Q: The target is a response regulator receiver domain-containing protein from Balneolaceae, possibly just one domain of it: MERINKLKKAIHKTLLDKSSESMTVSEDNPIKVLVVDDDELTRKLIVRLLERNTKAQVTSLSNGIEGLEYIKSHYPDLVILDLMLPGMTGFEILQKMREEELLEKHTKVILVTAKSRPEDVERGFELSADEFISKPFQPQEFIVRIKKVLNKTD

The starting binder is a nanobody: EVQLVESGGGLVQAGGSLRLSCAASGRTELIILTGWFRQAPGKERTFVARINWETGKTYYADSVKGRFTISRDNAKNTVYLQMNSLKPEDTAIYYCAAIDEGVFGFYIQYWGQGTQVTVSS

Predicted complex (target, then binder):
């Protein structure tokens, strides 16, 4: 247990160092980001972090059905998706995106959840999300992960 | 950091078999799941199989059930995909993936470089 905790602390420090380094590499071409999260505080935090640290054009929604309809109509470059949404869950949205081939080839998906049970991680793994983030998250780690996903083009 | 290296891909006739290997190295102590995905040309990457690192429990996509078997060797930090009764539609780049427990509630997903499997008719 102590060995694993030491390893987790080292990973955290490495992520913080990378966040500071990567903040100088912002691009000028606006990326379209959709945030779907029914928790107002988390949704506003994510939007604020994106607007402060990227040049992304950010749209936010609080409902899964509206989220899926937006994806079908606007083809965002990145979707940040809460798993526990009213209407249609984040898993159901991601599954429909895969089954119906509604996304452009380059669209990236980050799952964000307050639920970290093994089944949720297993389901997110199977659905081929680009990243899986549990709430609560550290803002600097979140930004590092977002930039990492966006830098994995093609 | 975790590094994943796939091997064992190649050309095989329909009905044949291949065994893929995925060696994990680096900080593997926090890995909780490993598995295989595949990507046909012009298609999205799709799930094939996963194995729980601790329990050994497996799960398969419907398209490969009964033909593919995932397994692991804990001592070697290696995951295998035994592919039997191969079909032309199994042609793809096969990717190994792993997810670790992460720090402060986020999970880190790692991908290998991929290995080509081509099934000729």
């Amino acid at each position: 247990m102590e060995r694993i905790n030491k390893l987790k602390k080292a990973i955290h420090k490495t992520l913080l160092d990378k966040s500071s380094e990567s903040m100088t590499v912002s691009e000028d071409n606006p990326i379209k980001v959709l945030v779907v999260d029914d928790d107002e505080l988390t949704r506003k935090l994510i939007v604020r972090l994106l607007e402060r640290n990227t040049k992304a054009q950010v749209t936010s929604l609080s409902n899964g059905i509206e989220g899926l309809e937006y994806i079908k109509s606007h083809y965002p470059d990145l979707v940040i998706l809460d798993l526990m949404l009213p209407g249609m869950t984040g898993f159901e949205i991601l599954q429909k995106m895969r089954e119906e081939e509604l996304l452009e080839k380059h669209t990236k998906v980050i799952l964000v959840t307050a639920k970290s049970r093994p089944e949720d991680v297993e389901r997110g793994f199977e659905l081929s999300a680009d990243e899986f983030i549990s709430k609560p998250f550290q803002p600097q780690e979140f930004i590092v992960r977002i930039k990492k996903v966006l830098n994995k083009t093609d | 950091e975790v590094q994943l290296v796939e091997s064992g891909g190649g050309l095989v006739q329909a009905g044949g078999s291949l065994r893929l290997s995925c060696a994990a190295s680096g900080r593997t102590e926090l890995i909780i799941l490993t598995g295989w995905f595949r990507q046909a040309p012009g298609k999205e990457r799709t799930f094939v199989a996963r194995i729980n690192w601790e329990t050994g429990k497996t799960y398969y996509a419907d398209s490969v059930k009964g033909r593919f078997t995932i397994s692991r060797d804990n001592a070697k930090n290696t995951v295998y995909l035994q592919m039997n009764s191969l079909k032309p539609e199994d042609t793809a780049i096969y990717y190994c993936a792993a997810i670790d427990e992460g720090v402060f509630g986020f999970y880190i997903q790692y991908w290998g470089q991929g290995t080509q499997v081509t099934v000729s008719s």

Where does it sit?

A: Its CDRs and some framework residues cover a helical patch of the target (V121, E122, F125, E126), the strand at F132 to S134 and the helix carrying E141 and R145. CDR1 and CDR3 also reach the target's N-terminal helix around K8. Numbering is sequential along each chain, not an antibody scheme. All structures and effects here are computed, with none measured by experiment.

Q: With the starting design as the reference, what does I99→L + I108→Q + Q109→L do?

A: This mutant is expected to be a stronger binder and becomes the reference. All three substitutions are in CDR3. L99 keeps the isoleucine's contacts with target V121, F125 and F132, and L109 lies against target F125, as the glutamine did. Q108 gives up packing on target R145 and only grazes it, E131 and K148. A polar residue may suit that charged patch, but no substitution is isolated.

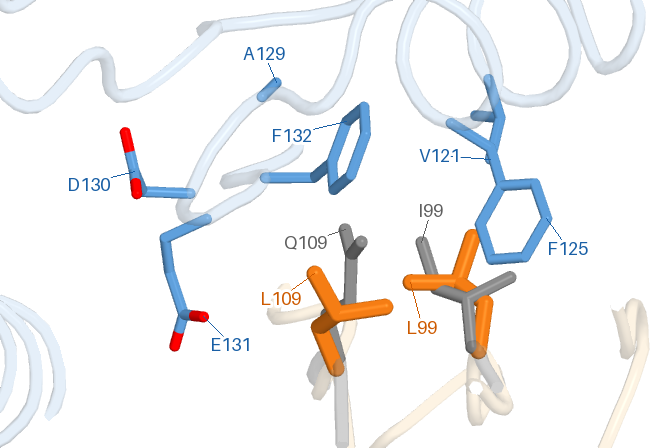
I99→L and Q109→L near target V121, F125 and F132, with old side chains gray, new ones orange and target residues blue. Each close-up shows one of several predicted models, with close polar atoms joined by dashes; only those that persist from model to model count as bonds in the text.

Q: What about L99→E + F104→Y + Y107→L?

A: A much weaker binder is expected, and its position on the target is uncertain. In the reference, L99 and Y107 both rest on target V121 and F132, while F104 touches target Q138. Putting a charge into that hydrophobic cluster while removing an aromatic ring is a plausible cause.

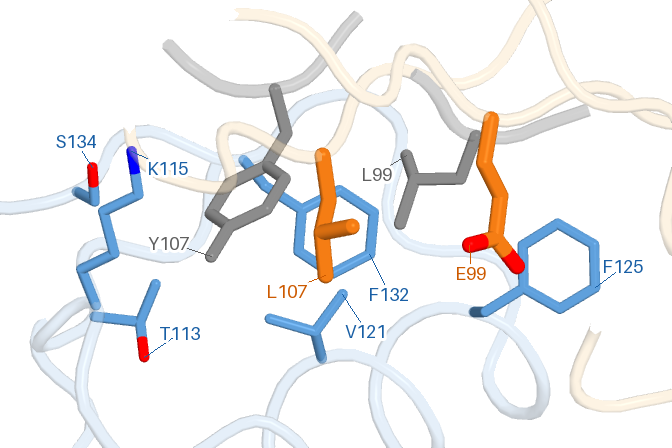
Y107→L and L99→E overlaid on the reference pose, near target V121, F125 and F132.

Q: And T34→S + G35→I + N52→D?

A: This is also expected to bind far more weakly, with no reliable pose. T34 and G35 in CDR1 only brush target F125, and N52 in CDR2 brushes target E122, so lost contacts explain little. Isoleucine may not fit in the glycine's space, and aspartate may repel E122.

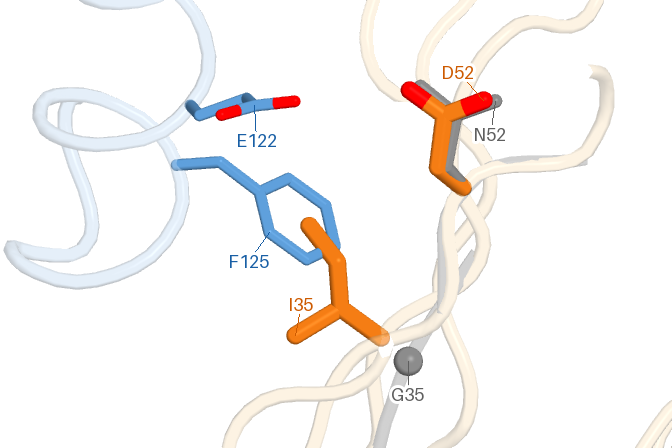
G35→I and N52→D overlaid on the reference pose, near target E122 and F125.

Q: How does T34→V + N52→H + Q108→T fare?

A: Expected binding is about unchanged, so the reference stays. V34 and H52 remain marginal to target F125 and E122. T108 forms a hydrogen bond with target R145, without a net gain for the mutant.

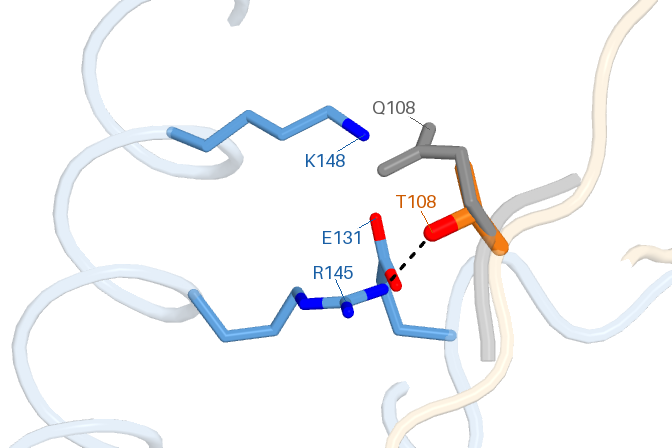
Q108→T near target E131, R145 and K148, with the reference overlaid on the new pose.

Q: What happens with R50→S + F106→I?

A: It is expected to be a far weaker binder and cannot be placed with confidence. R50 in CDR2 normally lies against target F125 and forms salt bridges with E122 and E126, which serine cannot do. F106 in CDR3 nestles among target I133, F137, E141, F142 and R145, a space isoleucine would fill less well. Either loss could be responsible.

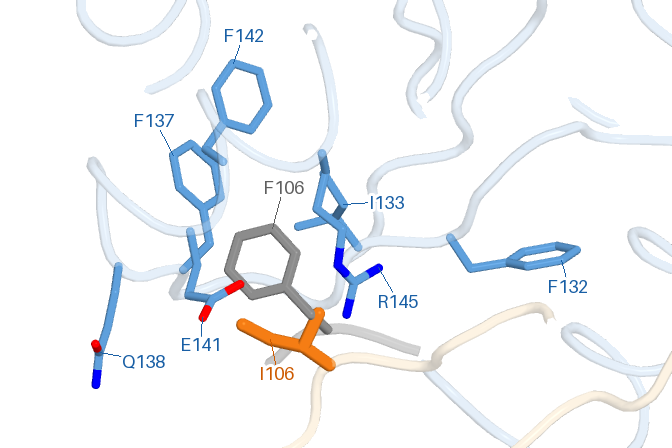
F106→I among target I133, F137, E141, F142 and R145.

Q: And R50→F + L109→M?

A: Much weaker binding is again expected, with the pose unresolved. Phenylalanine offers bulk but no charge for the target's two glutamates. That seems a likelier cause than replacing one hydrophobic side chain with another beside target F125.

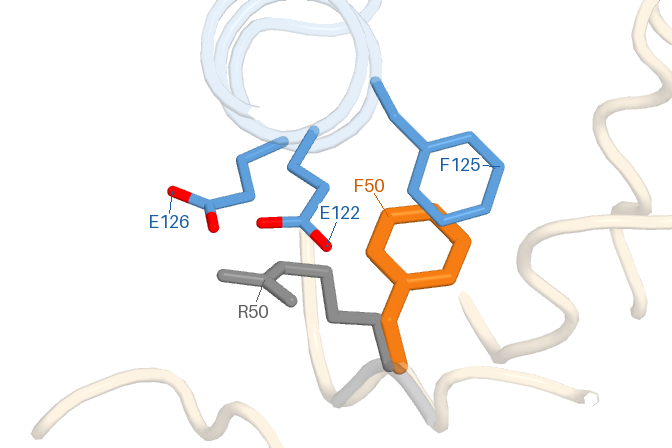
R50→F overlaid on the reference pose, near target E122, F125 and E126.

Q: What comes of L33→Y + F104→W + G105→R?

A: The mutant is expected to be a weaker binder, though its pose is doubtful. In the reference, L33 in CDR1 sits against target V121, E122 and F125, F104 touches Q138, and the backbone of G105 hydrogen-bonds to target S134. All three replacements are larger, so they may crowd the interface or distort CDR3.

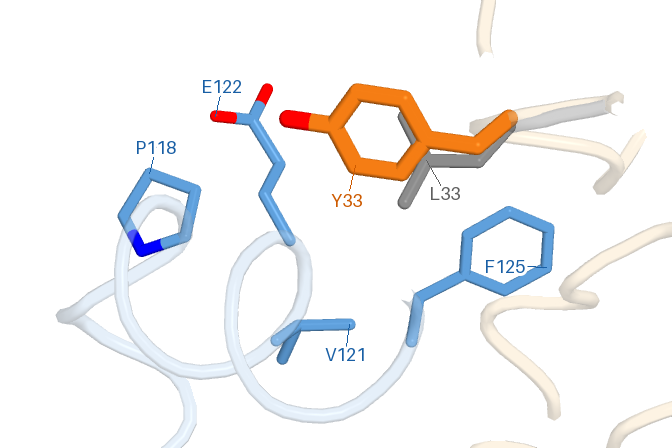
L33→Y overlaid on the reference pose, near target V121, E122 and F125.

Q: How about G35→I + R50→N?

A: We expect a much weaker binder, with no dependable placement. Asparagine is short and neutral, so it cannot reproduce the salt bridges to target E122 and E126. Isoleucine adds bulk near target F125. Both mutants carrying G35→I fare badly, but each has another suspect.

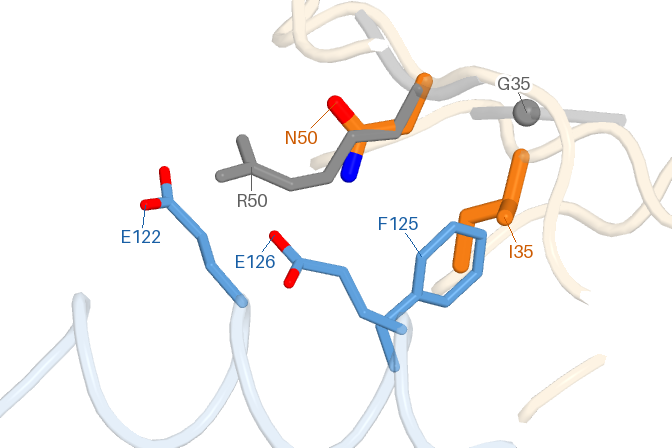
R50→N and G35→I overlaid on the reference pose, near target E122, F125 and E126.

Q: What does L33→N + A98→V give?

A: It gives what is expected to be a stronger binder, and a new reference. N33 loses the leucine's contact with target V121 but stays against F125 and hydrogen-bonds to E122. An amide plausibly suits this border between a ring and an acid. V98 just reaches target F125, where alanine had no steady contact. The binder's framework also gains hydrogen bonds, from G42 to target L102 and from E44 to target H106, so the benefit may be spread out.

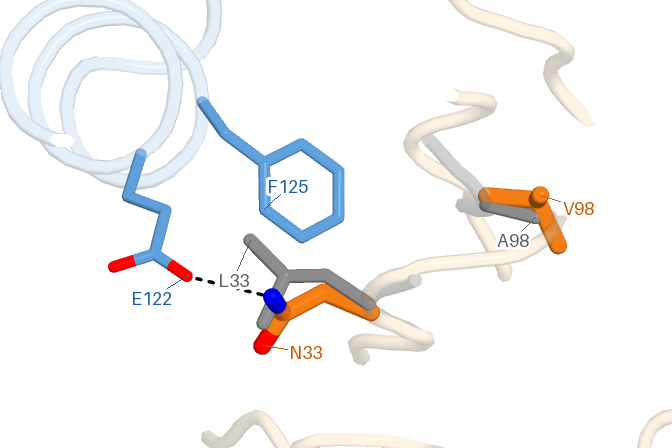
L33→N and A98→V near target E122 and F125, with the previous reference overlaid on the new pose.

Q: And N33→L + T34→M?

A: This one is expected to be a far weaker binder. L33 touches target E122 and F125 but cannot make the asparagine's hydrogen bond, and the two new framework hydrogen bonds disappear. M34, like threonine, hardly meets target F125. That points toward position 33, although the two substitutions are not separated.

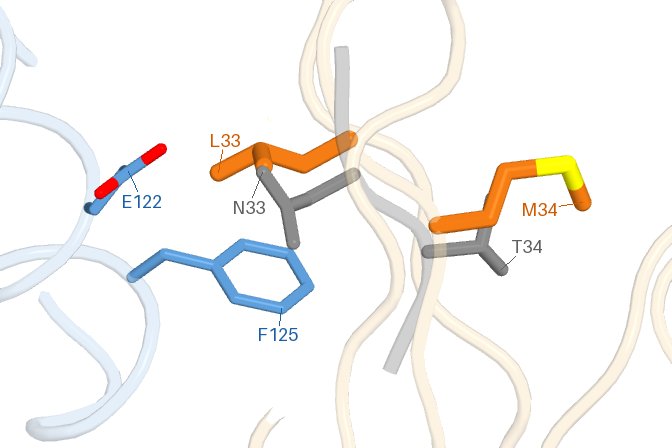
N33→L and T34→M near target E122 and F125.

Q: What is the effect of I32→V + N52→R + L109→T?

A: Stronger binding is expected, and the mutant takes over as the reference. R52 turns a glancing contact with target E122 into a salt bridge, adding positive charge beside an acidic patch. L109 had spread over target F125 and A129 to F132. The smaller T109 keeps F125 and hydrogen-bonds to the target backbone at A129 and D130. V32 loses a faint contact with target E122. Both new polar interactions could contribute.

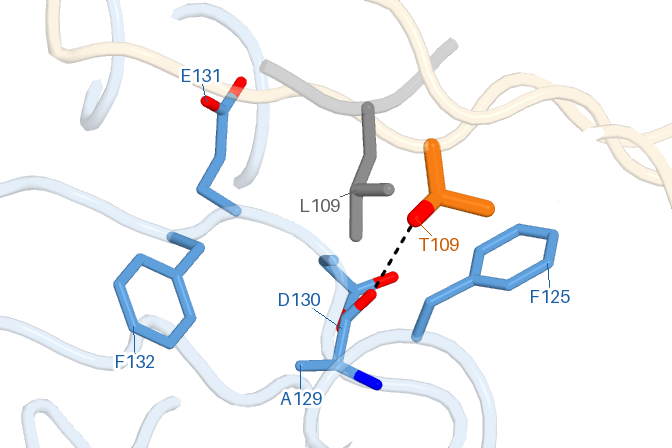
L109→T near target F125, A129, D130 and E131.

Q: What about T34→M + Q108→S?

A: It is expected to be a stronger binder and is carried forward as the reference. Q108 merely leaned on target E131, whereas S108 hydrogen-bonds to E131, R145 and K148. A small hydroxyl can both donate and accept hydrogen bonds, which suits these mixed charges. M34 has no steady target contact, making serine the likelier contributor. Methionine's presence here also suggests that N33→L drove the earlier drop.

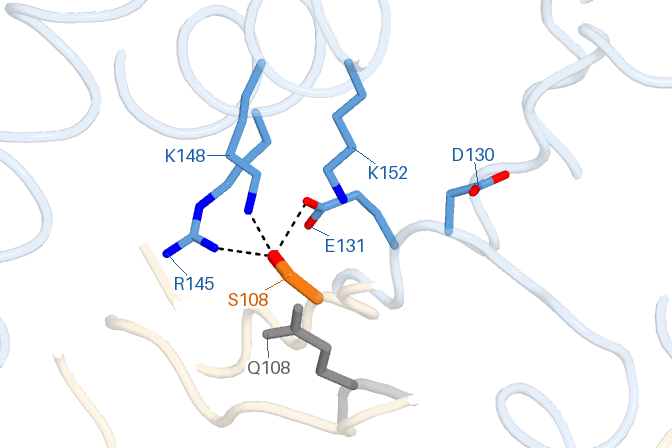
Q108→S near target E131, R145 and K148.

Q: And R52→G + L99→M + V103→P?

A: This mutant is expected to be a weaker binder. Glycine removes the salt bridge to target E122, and the binder's N33 loses its hydrogen bond to the same residue. M99 keeps the leucine's contacts with target V121 and F125. Proline gives up the valine's contact with target K8, only skims R145, and may constrain CDR3.

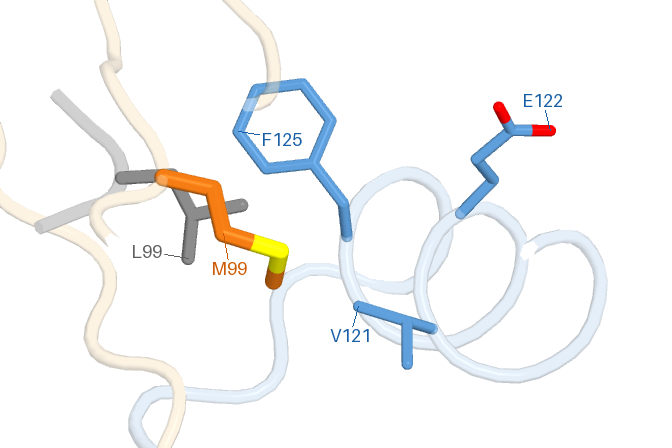
L99→M near target V121, E122 and F125.

Q: How does R50→K + L99→W do?

A: Binding is expected to be much weaker, and the pose is unreliable. Lysine keeps the charge but lacks arginine's broad, flat guanidinium group for engaging target E122 and E126. Tryptophan may be too large for the leucine's place against target V121 and F125, so lysine cannot be judged alone.

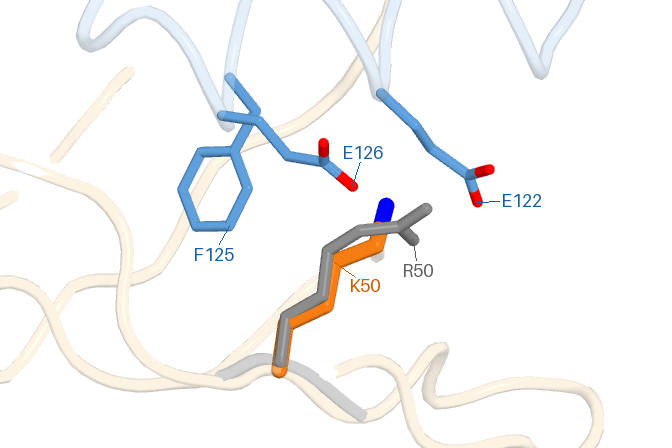
R50→K overlaid on the reference pose, near target E122, F125 and E126.

Q: What of L99→F + F106→W + Y107→H?

A: A far weaker binder is expected here too, with no clear placement. The larger rings may overfill the spaces that L99 occupies by target F125 and F106 by target I133 and F142. Histidine is smaller and more polar than Y107, which lies on target V121 and F132 and pairs with the backbone of F132.

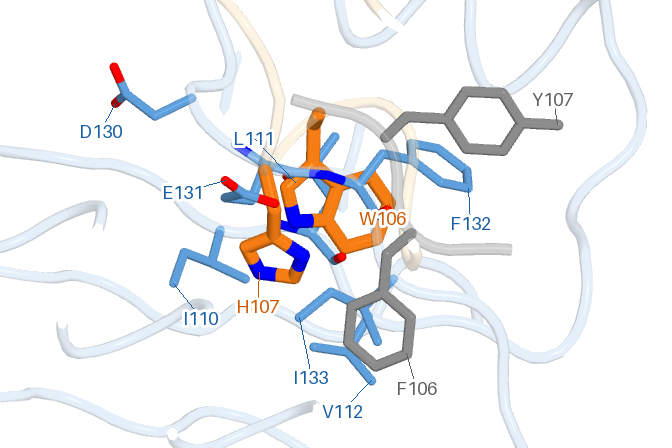
F106→W and Y107→H overlaid on the reference pose, near target E131, F132 and I133.

Q: And L99→M + V103→A?

A: It is expected to bind about as well as the reference, which stays. M99 again preserves the contacts with target V121 and F125, while A103 touches target E141 in place of K8. Methionine appears tolerated, which suggests that R52→G or V103→P caused the earlier weakening.

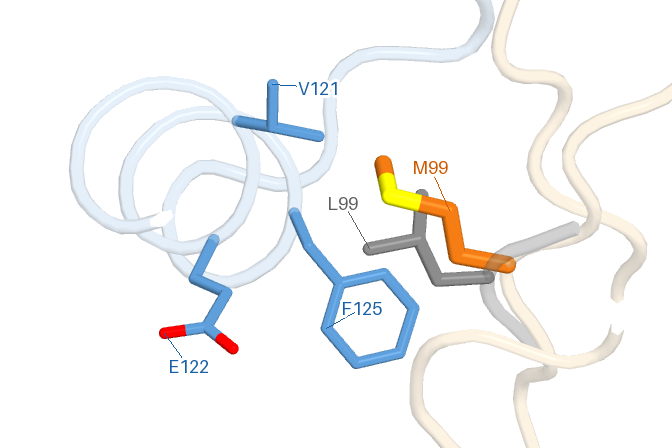
L99→M beside target V121, E122 and F125.

Q: Which design comes out best overall?

A: The reference reached with T34→M + Q108→S. It is expected to be a much stronger binder than the start, and its modelled interface is confident. Relative to the start it carries I32→V + L33→N + T34→M + N52→R + A98→V + I99→L + I108→S + Q109→T.

Its sequence is: EVQLVESGGGLVQAGGSLRLSCAASGRTELIVNMGWFRQAPGKERTFVARIRWETGKTYYADSVKGRFTISRDNAKNTVYLQMNSLKPEDTAIYYCAVLDEGVFGFYSTYWGQGTQVTVSS

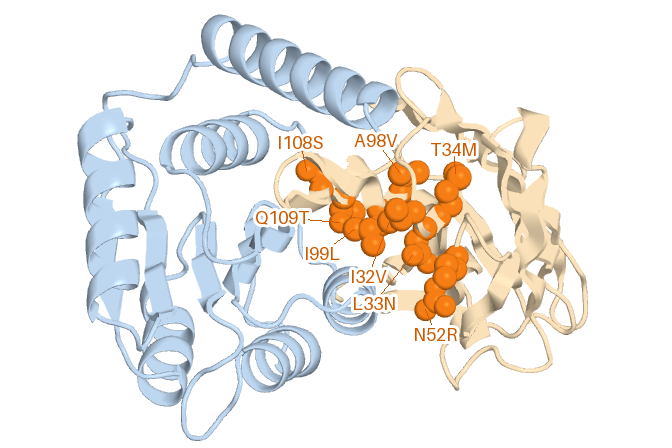
The whole final complex, with the target pale blue, the binder pale orange and side chains that differ from the start as orange spheres.

Q: What does this target want from a binder?

A: The predictions favor a snug hydrophobic center with polar partners around it. Target V121, F125 and F132 are covered by a medium-sized nonpolar residue at binder position 99, such as leucine or methionine, together with Y107. The binder's F106 fills the space by target I133, F137 and F142, while the backbones of G105 and Y107 pair with the target strand.

For the target's acidic E122 and E126, the predictions favor arginine at binder position 50, supported by R52 and N33 at E122. Small hydroxyl residues suit the other edge, with S108 facing target E131, R145 and K148, and T109 meeting the target backbone at A129 and D130.

They disfavor mutants that replace the binder's R50, F106 or Y107, put a charge or large ring at 99, add bulk at G35 or G105, or place an acid at 52. Every substitution comes with others, so these preferences are inferred from combinations.